User: The target is an ester cyclase from Halobacteria, and the binder is a 72-residue minibinder.

Target sequence: MLEQHTDGAVADLEEYVADDVVNHNPVSSDDVEIGDTHGIAAFRRHLEALTTAFPDLRIDVQDMLGEDDRVAVRFVLRGTHEGTLMGIEPTGREITLSVIAIYRFDDGKIAERWGEASR

Starting binder: MIRLFFTVLILLNMIAGRGGVAREFLRRLVELLPEYDEEILEFIDEQARNPAFRRVYEEIRREVEEEIRRRR

A model of the two together, with the target as the first chain:
Amino acid sequence: MLEQHTDGAVADLEEYVADDVVNHNPVSSDDVEIGDTHGIAAFRRHLEALTTAFPDLRIDVQDMLGEDDRVAVRFVLRGTHEGTLMGIEPTGREITLSVIAIYRFDDGKIAERWGEASR
Amino acid sequence: MIRLFFTVLILLNMIAGRGGVAREFLRRLVELLPEYDEEILEFIDEQARNPAFRRVYEEIRREVEEEIRRRR
């Protein structure tokens, strides 16, 4: 039997995201906006917060637009709320979030992110 | 531009669970692959090496290629 890895679903992130990535308006476990985070470790924690909050996370991409070094994506997040997200303790309910995110690229890797979510 | 679109889709697929990334959007991008030069195609193939995304990408690519072959 293979040994279990305890890593999250975001393996090989460094192939797609710059080491010094800046994430504006990252998700946090409390109800307070944290401000910008810097570095791929913080970016990974942002993504892992989503997978922890919604172990059954589903993403439905609605639109994707791009120009120069930027991509804007509009997508819907769905899942069962089972972990703390944005300072809200798990409710056990099915949640739908509408998200718009902008990614700026440098040398083929994501270097900055802006995101907004609602519902 | 398409290279960056695929990178974003791969990132989103890393965090998606049982539902994955929407196949219809990915199919529309895959249908455009014949219009791209070899350098872009090789880049996309390398970026799609993430195992979960790779399975969906390869399935769709095969379906699109088979459909094109039947028509021509």

How does the starting design sit on the target?

Expert: Mostly through its first helix. Binder Phe5 and Val8 rest on target strands around Met64 and Val71, while binder Leu11, Leu12 and Ile15 meet a hydrophobic surface that includes target Phe43, Leu47, Ile59 and Phe75. Binder Thr7, Ile10 and Met14 gather around target Tyr16, and Phe25, in the binder's second helix, lies against target Val61 and Met64. All structures and binding effects here are computed predictions, not experimental measurements.

User: What does the binder mutation p.Phe53Lys do?

Expert: It is predicted to be helpful, and this candidate becomes the running best. Position 53, in the fourth helix, has no stable target contact as either residue. Elsewhere, binder Leu4 loses touch with target Asp69, but the contacts do not explain the gain.

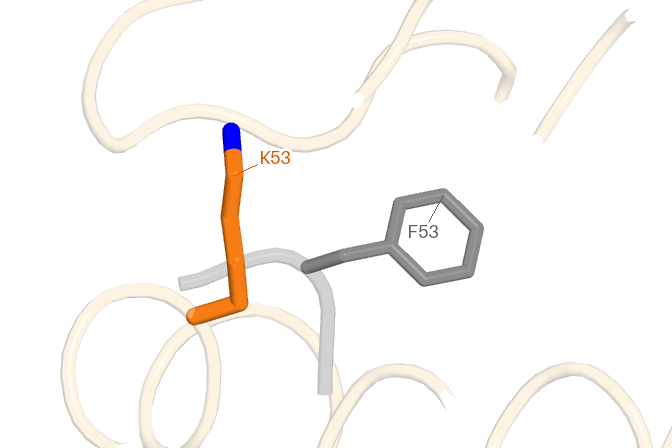
Close-up of p.Phe53Lys with the old binder laid onto the new pose, the old side chain gray and the new one orange; target residues, otherwise blue, are too distant to be drawn. Throughout, dashed lines are the polar contacts of just the one model drawn; the text counts only contacts that most of the models share.

User: Building on that, what about p.Met1His?

Expert: Computed binding stays about level, so Met1 is kept. This binder loop residue lies against target Gly66, Glu67 and Asp68, whereas histidine finds no lasting partner. Those contacts appear to contribute little.

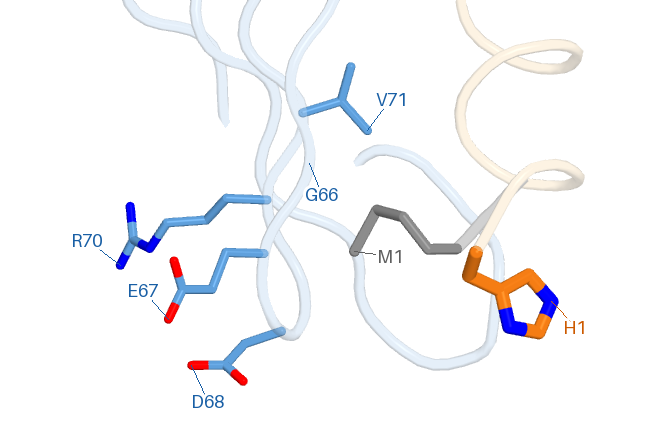
The p.Met1His site with target Gly66, Glu67 and Asp68.

User: How does p.Leu4Tyr fare with p.Leu12Ala?

Expert: The pair ranks lower than the running best and is dropped. In the first helix, Tyr4 adds target Asp69 and Val71 to leucine's contact with Phe105, but Ala12 keeps only target Ile59 and loses Phe75. The pose shifts, breaking the backbone hydrogen bond from binder Gly17 to target Leu57 and bringing binder Glu24 near the similarly charged target Asp60. Lost hydrophobic packing is a plausible cause, though neither mutation is isolated.

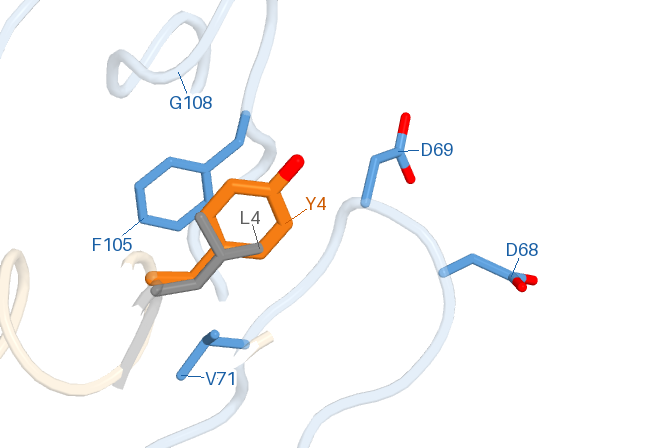
The p.Leu4Tyr site with target Asp69, Val71 and Phe105.

User: And p.Leu4Ser with p.Ala16Met?

Expert: This candidate comes out ahead in the prediction, and both mutations join the running best. Ser4 still touches target Phe105. In the loop after the first helix, Met16 reaches target Leu57, Arg58 and Ile59, where alanine meets only Ile59. Binder Phe25 also gains that isoleucine, while binder Ile15 loses target Thr51 and binder Gly17 loses its backbone bond. Broader coverage of the strand may help, but the credit belongs to the pair.

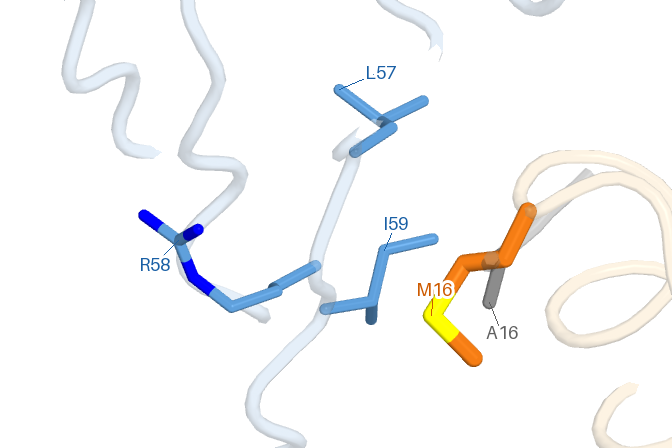
The p.Ala16Met site with target Leu57, Arg58 and Ile59.

User: What happens with p.Ile10Tyr and p.Glu59Tyr?

Expert: Computed binding goes down, so neither is kept. Binder position 10 contacts target Tyr16 either way. In the fourth helix, Glu59 grazes target Met1 and Leu2, and tyrosine grazes only Leu2. Such small contact changes leave the decline unexplained.

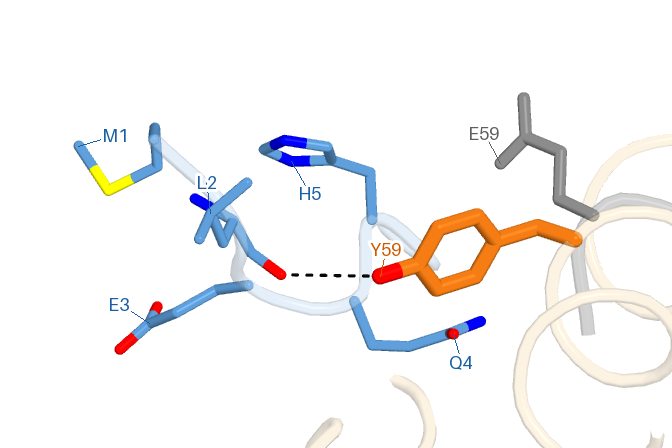
The p.Glu59Tyr site with target Met1 through His5.

User: What about p.Gly19Leu plus p.Glu63Met?

Expert: Together they are predicted to be harmful, and the running best stands. Binder loop position 19 keeps its backbone hydrogen bond with target Gln4, and position 63, in the fourth helix, stays against target Leu2. Binder Ile15 even gains a backbone hydrogen bond to target Thr51, and binder Leu32 reaches target Met64. The loop may need glycine's flexibility, but the contacts show no clear cause.

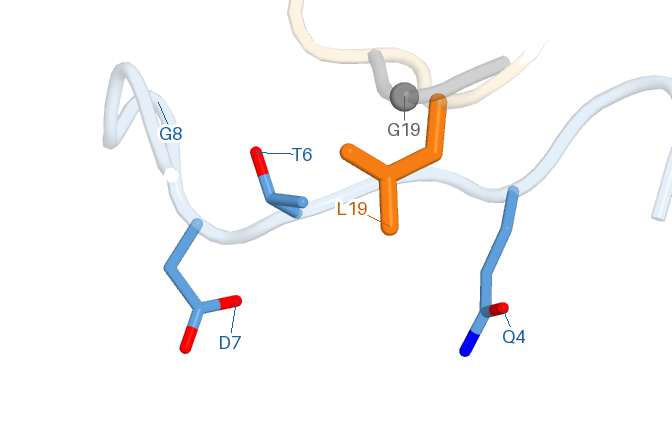
The p.Gly19Leu site with target Gln4, Thr6, Asp7 and Gly8.

User: How do p.Phe5Thr and p.Glu59Ile do?

Expert: They rank far lower and are discarded. The ring of binder Phe5 spans target Met64, Leu65, Gly66 and Val71, while the small, polar threonine reaches only Met64. Binder position 59 also loses its faint contact with the start of the target chain. Losing the ring looks the likelier cause, although this candidate cannot separate the two.

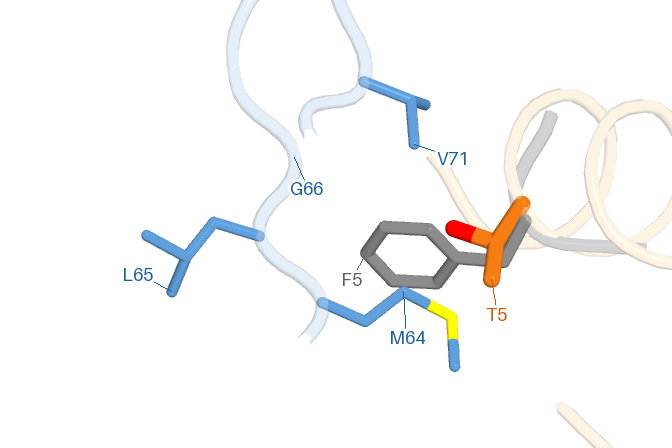
The p.Phe5Thr site with target Met64, Leu65, Gly66 and Val71.

User: What does p.Ser4Tyr do alone?

Expert: It is predicted to be harmless but no better, so Ser4 stays. Both residues touch target Phe105, and binder Ile15 gains a backbone hydrogen bond to target Thr51. This tolerance for tyrosine suggests that p.Leu12Ala is the costly half of the earlier pair, though the backgrounds differ.

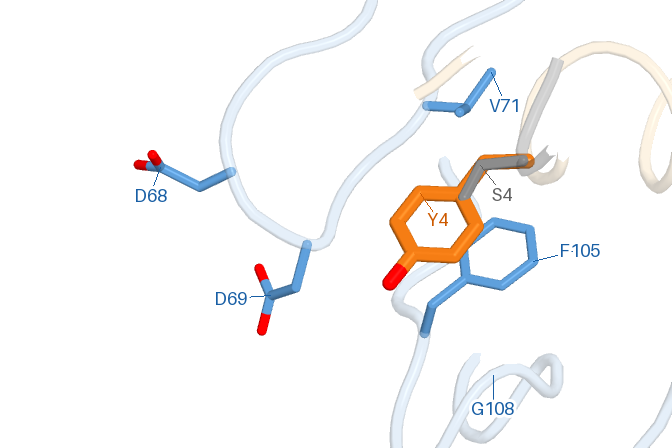
The p.Ser4Tyr site with target Asp69, Val71 and Phe105.

User: And if p.Ser4Tyr comes with p.Thr7Ile?

Expert: That candidate comes out behind in the prediction and is set aside. Tyr4 again touches target Phe105, Ile7 keeps threonine's contacts with target Tyr16, Phe105 and Ile110, and binder Leu11 gains target Leu47. Since tyrosine alone is tolerated, the cost seems to come from Ile7 in this particular setting, for reasons the contacts do not reveal.

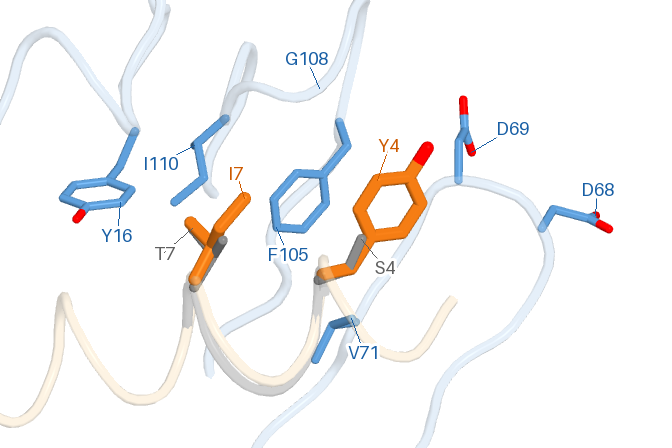
The p.Thr7Ile and p.Ser4Tyr sites with target Tyr16, Phe105 and Ile110.

User: What is the effect of p.Ile60Met?

Expert: It ranks about level with the running best and is not adopted. Ile60, in the binder's fourth helix, only brushes target Leu2, and methionine has no persistent contact, so there seems little to lose. Binder Leu32 picks up target Met64 without evident benefit.

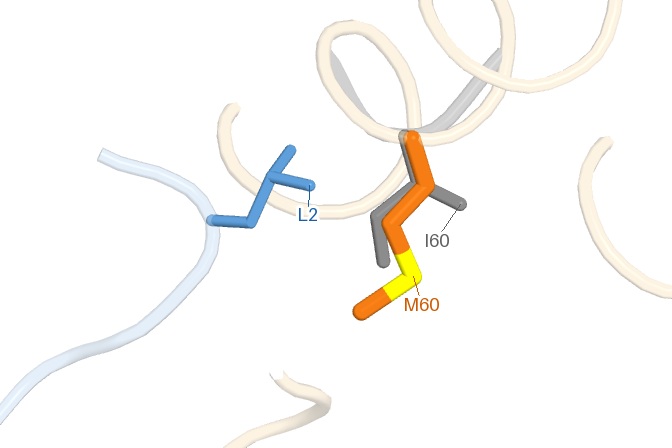
The p.Ile60Met site with target Leu2.

User: How about p.Ala22Val with p.Glu59Trp?

Expert: Computed binding goes down sharply, and both are rejected. Position 22, in the second helix, loses a glancing contact with target Glu3, as binder position 59 does with target Met1 and Leu2. Binder Ile15 regains target Thr51 and binder Gly17 its bond to target Leu57, while binder Met16 slips off that leucine. None of this explains so large a fall. Every candidate replacing binder Glu59 so far ranks lower, but each carries a second mutation.

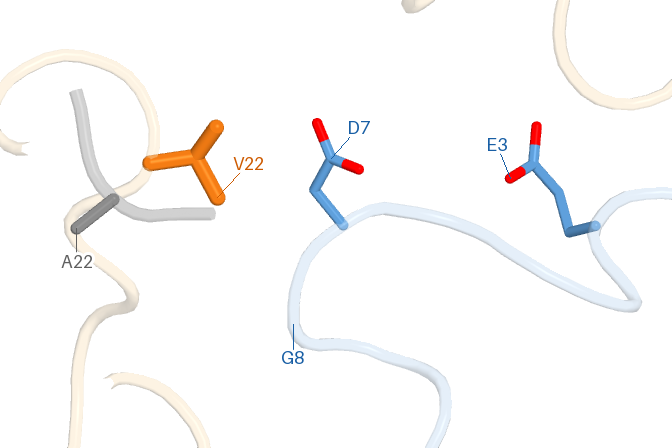
The p.Ala22Val site with target Glu3, Asp7 and Gly8.

User: What about p.Phe5Ser by itself?

Expert: It is predicted to be very harmful, so Phe5 stays. Serine holds on to target Met64 but gives up Leu65, Gly66 and Val71, and binder Met1 loses target Glu67. This isolates position 5 and, in line with the threonine candidate, suggests that this strand surface needs a broad hydrophobic side chain across it.

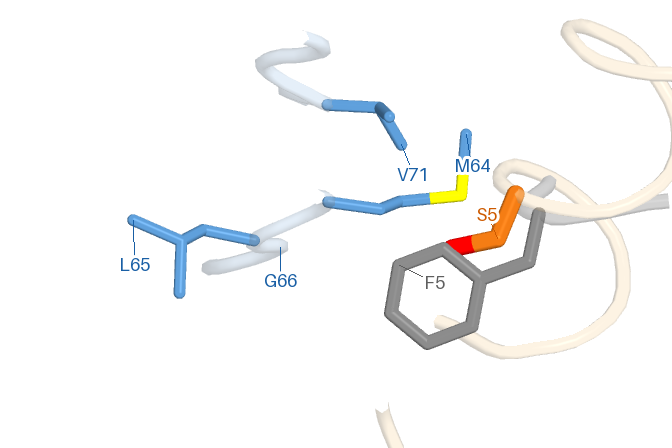
The p.Phe5Ser site with target Met64, Leu65, Gly66 and Val71.

User: What do p.Asn13Glu and p.Met16Asp do together?

Expert: Computed binding goes up greatly, making this the running best. In the first helix, Asn13 skims target Glu3, whereas Glu13 has no regular partner. Asp16 only brushes target Leu57, Arg58 and Ile59, which methionine lies against. The pose shifts, however: binder Ile15 regains target Thr51, binder Gly17 restores its backbone bond with target Leu57, and binder Arg18 meets target Asp56. Binder Val8 and Leu9 leave target Met64, and Val8 also leaves target Val73. The gain may come from reseating the loop, perhaps helped by an acidic residue near the positive Arg58.

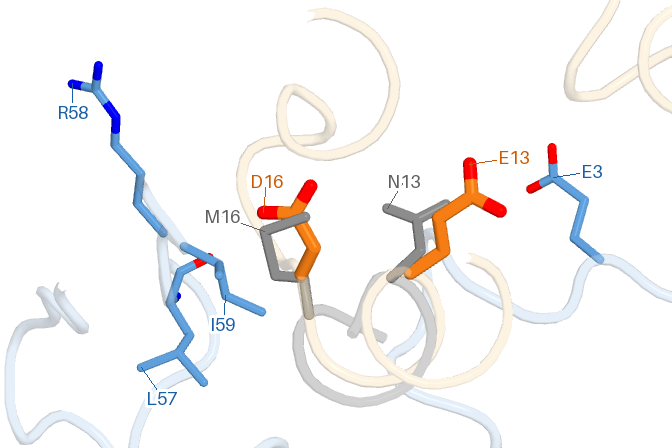
The p.Met16Asp and p.Asn13Glu sites with target Glu3, Leu57, Arg58 and Ile59.

User: From there, what does p.Glu13His do?

Expert: It comes out far behind in the prediction, so Glu13 is retained. Neither residue holds a target contact, yet binder Arg18 loses target Asp56 and its backbone bond with target Leu57, and binder Arg28 loses its packing against target Gln62. Binder Val8 and Leu9 recover their earlier contacts. Glutamate thus seems to act indirectly, perhaps by favoring the new seating.

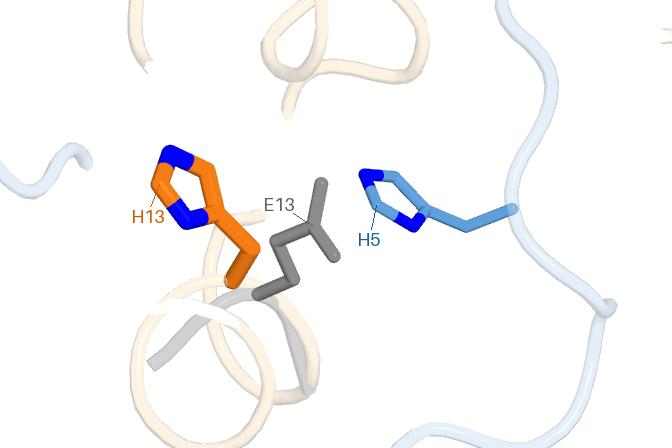
The p.Glu13His site with target His5.

User: And p.Glu13Lys with p.Phe25Leu?

Expert: This candidate ranks far lower and is not carried forward. Lys13 reverses the charge without finding a target partner, and Leu25 loses phenylalanine's contacts with target Val61 and Met64. The pose shifts, and binder Met1 leaves target Asp68. As with histidine, binder Arg18 lets go of target Asp56 and Leu57, while binder Val8 and Leu9 regain their old contacts. Removing Glu13 could account for the fall, so the cost of losing Phe25 is uncertain.

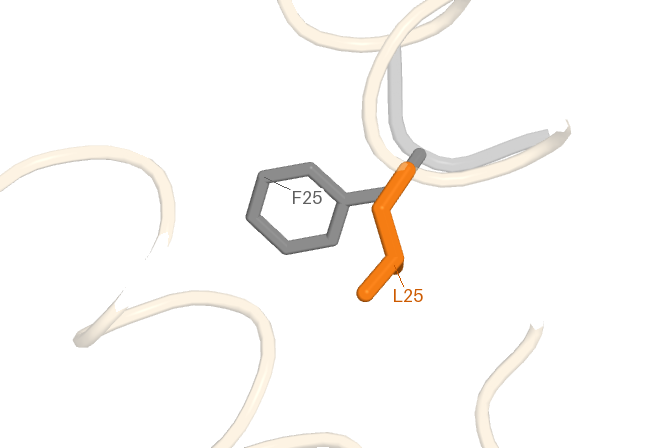
The p.Phe25Leu site with the old binder laid onto the new pose and no target residue near enough to draw.

User: How does p.Ser4Met fare alongside p.Arg18Tyr?

Expert: The pair is predicted to be harmless, with no gain to change the running best. Met4 adds target Asp69 and Val71 to Phe105. In the loop, Tyr18 loses target Asp56 but keeps Arg58 and the backbone bond with Leu57, and binder Met1 loses target Asp68. A backbone bond needs no particular side chain, which may explain the tolerance, though opposing effects could also cancel.

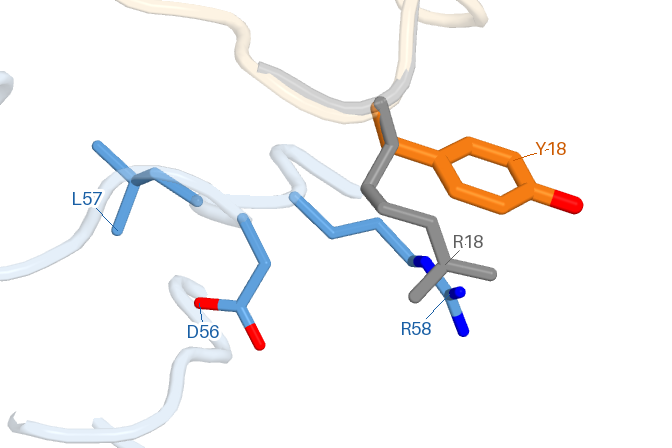
The p.Arg18Tyr site with target Asp56, Leu57 and Arg58.

User: What about p.Thr7Ile with p.Gly17Ala?

Expert: Computed binding is essentially unchanged, and neither is taken up. Ile7 touches the same target residues as threonine. Ala17 keeps the backbone bond with target Leu57 and adds packing against it and Asp56. Binder Asp16 gains a hydrogen bond to the backbone of target Ile59, while binder Arg18 loses its links to target Asp56 and Leu57. Either the effect of Ile7 depends on its setting, or the loop changes offset it.

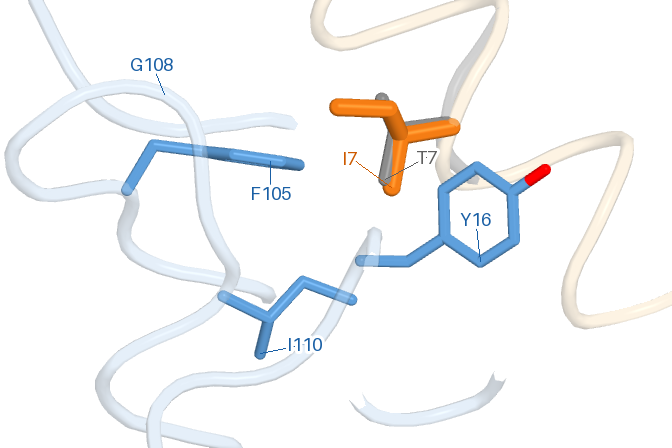
The p.Thr7Ile site with target Tyr16, Phe105 and Ile110.

User: What happens with p.Leu12Arg?

Expert: It is predicted to be severely harmful, and Leu12 stays. Leucine nestles against target Ile59 and Phe75, but with arginine no reliable pose emerges, so there are no new contacts to compare. A long, charged side chain probably cannot be accommodated on this hydrophobic patch.

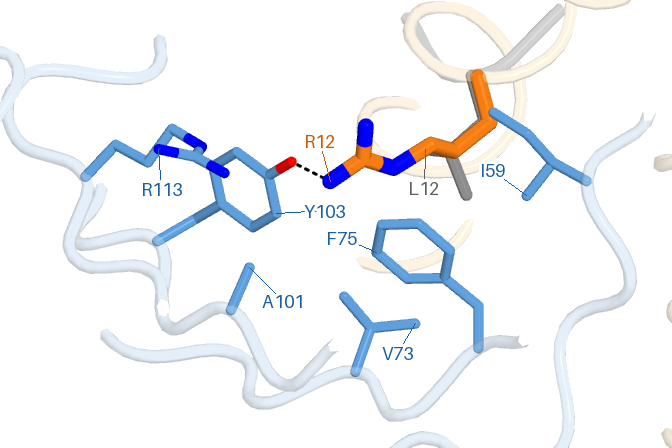
The p.Leu12Arg site with target Ile59, Val73, Phe75 and Tyr103.

User: Which design ranks best overall?

Expert: The one carrying p.Leu4Ser, p.Asn13Glu, p.Ala16Asp and p.Phe53Lys relative to the start. It ranks far higher than the starting design, and its interface is predicted with confidence.

Its sequence: MIRSFFTVLILLEMIDGRGGVAREFLRRLVELLPEYDEEILEFIDEQARNPAKRRVYEEIRREVEEEIRRRR

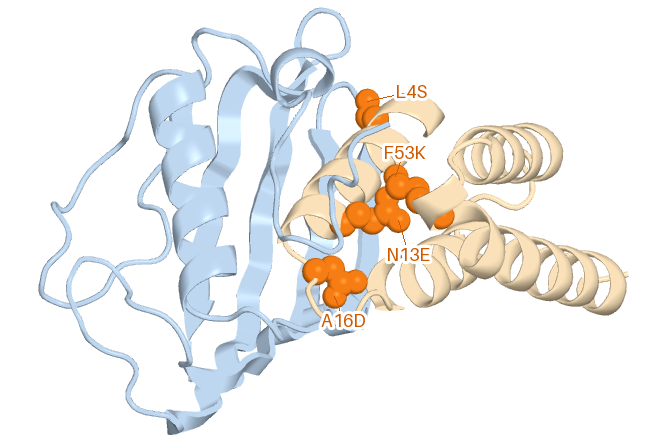
The whole final complex, with the target pale blue, the binder pale orange and the side chains that differ from the start as orange spheres.

User: So what does this target want from a binder?

Expert: The predictions favor a helix with a hydrophobic face. The clearest needs are a broad ring at binder position 5, across target Met64 to Gly66 and Val71, and a leucine-sized nonpolar side chain at position 12, against target Ile59 and Phe75. Binder Val8, Ile10, Leu11, Met14 and Ile15 complete that face, with Val21, Phe25, Leu29 and Leu32 alongside and Arg28 hydrogen bonding to the target backbone, though none of these is tested alone.

They also favor glutamate at binder position 13, here paired with Asp16, in a pose where the backbone of binder residues 17 and 18 bonds to target Leu57. Binder position 4 accepts small or large side chains, and extra contacts there bring no evident gain. The predictions argue against small polar residues at position 5, arginine and probably alanine at position 12, and histidine and probably lysine at position 13. Replacing binder Gly19 or Glu59 also calls for caution, though that evidence comes only from paired mutations.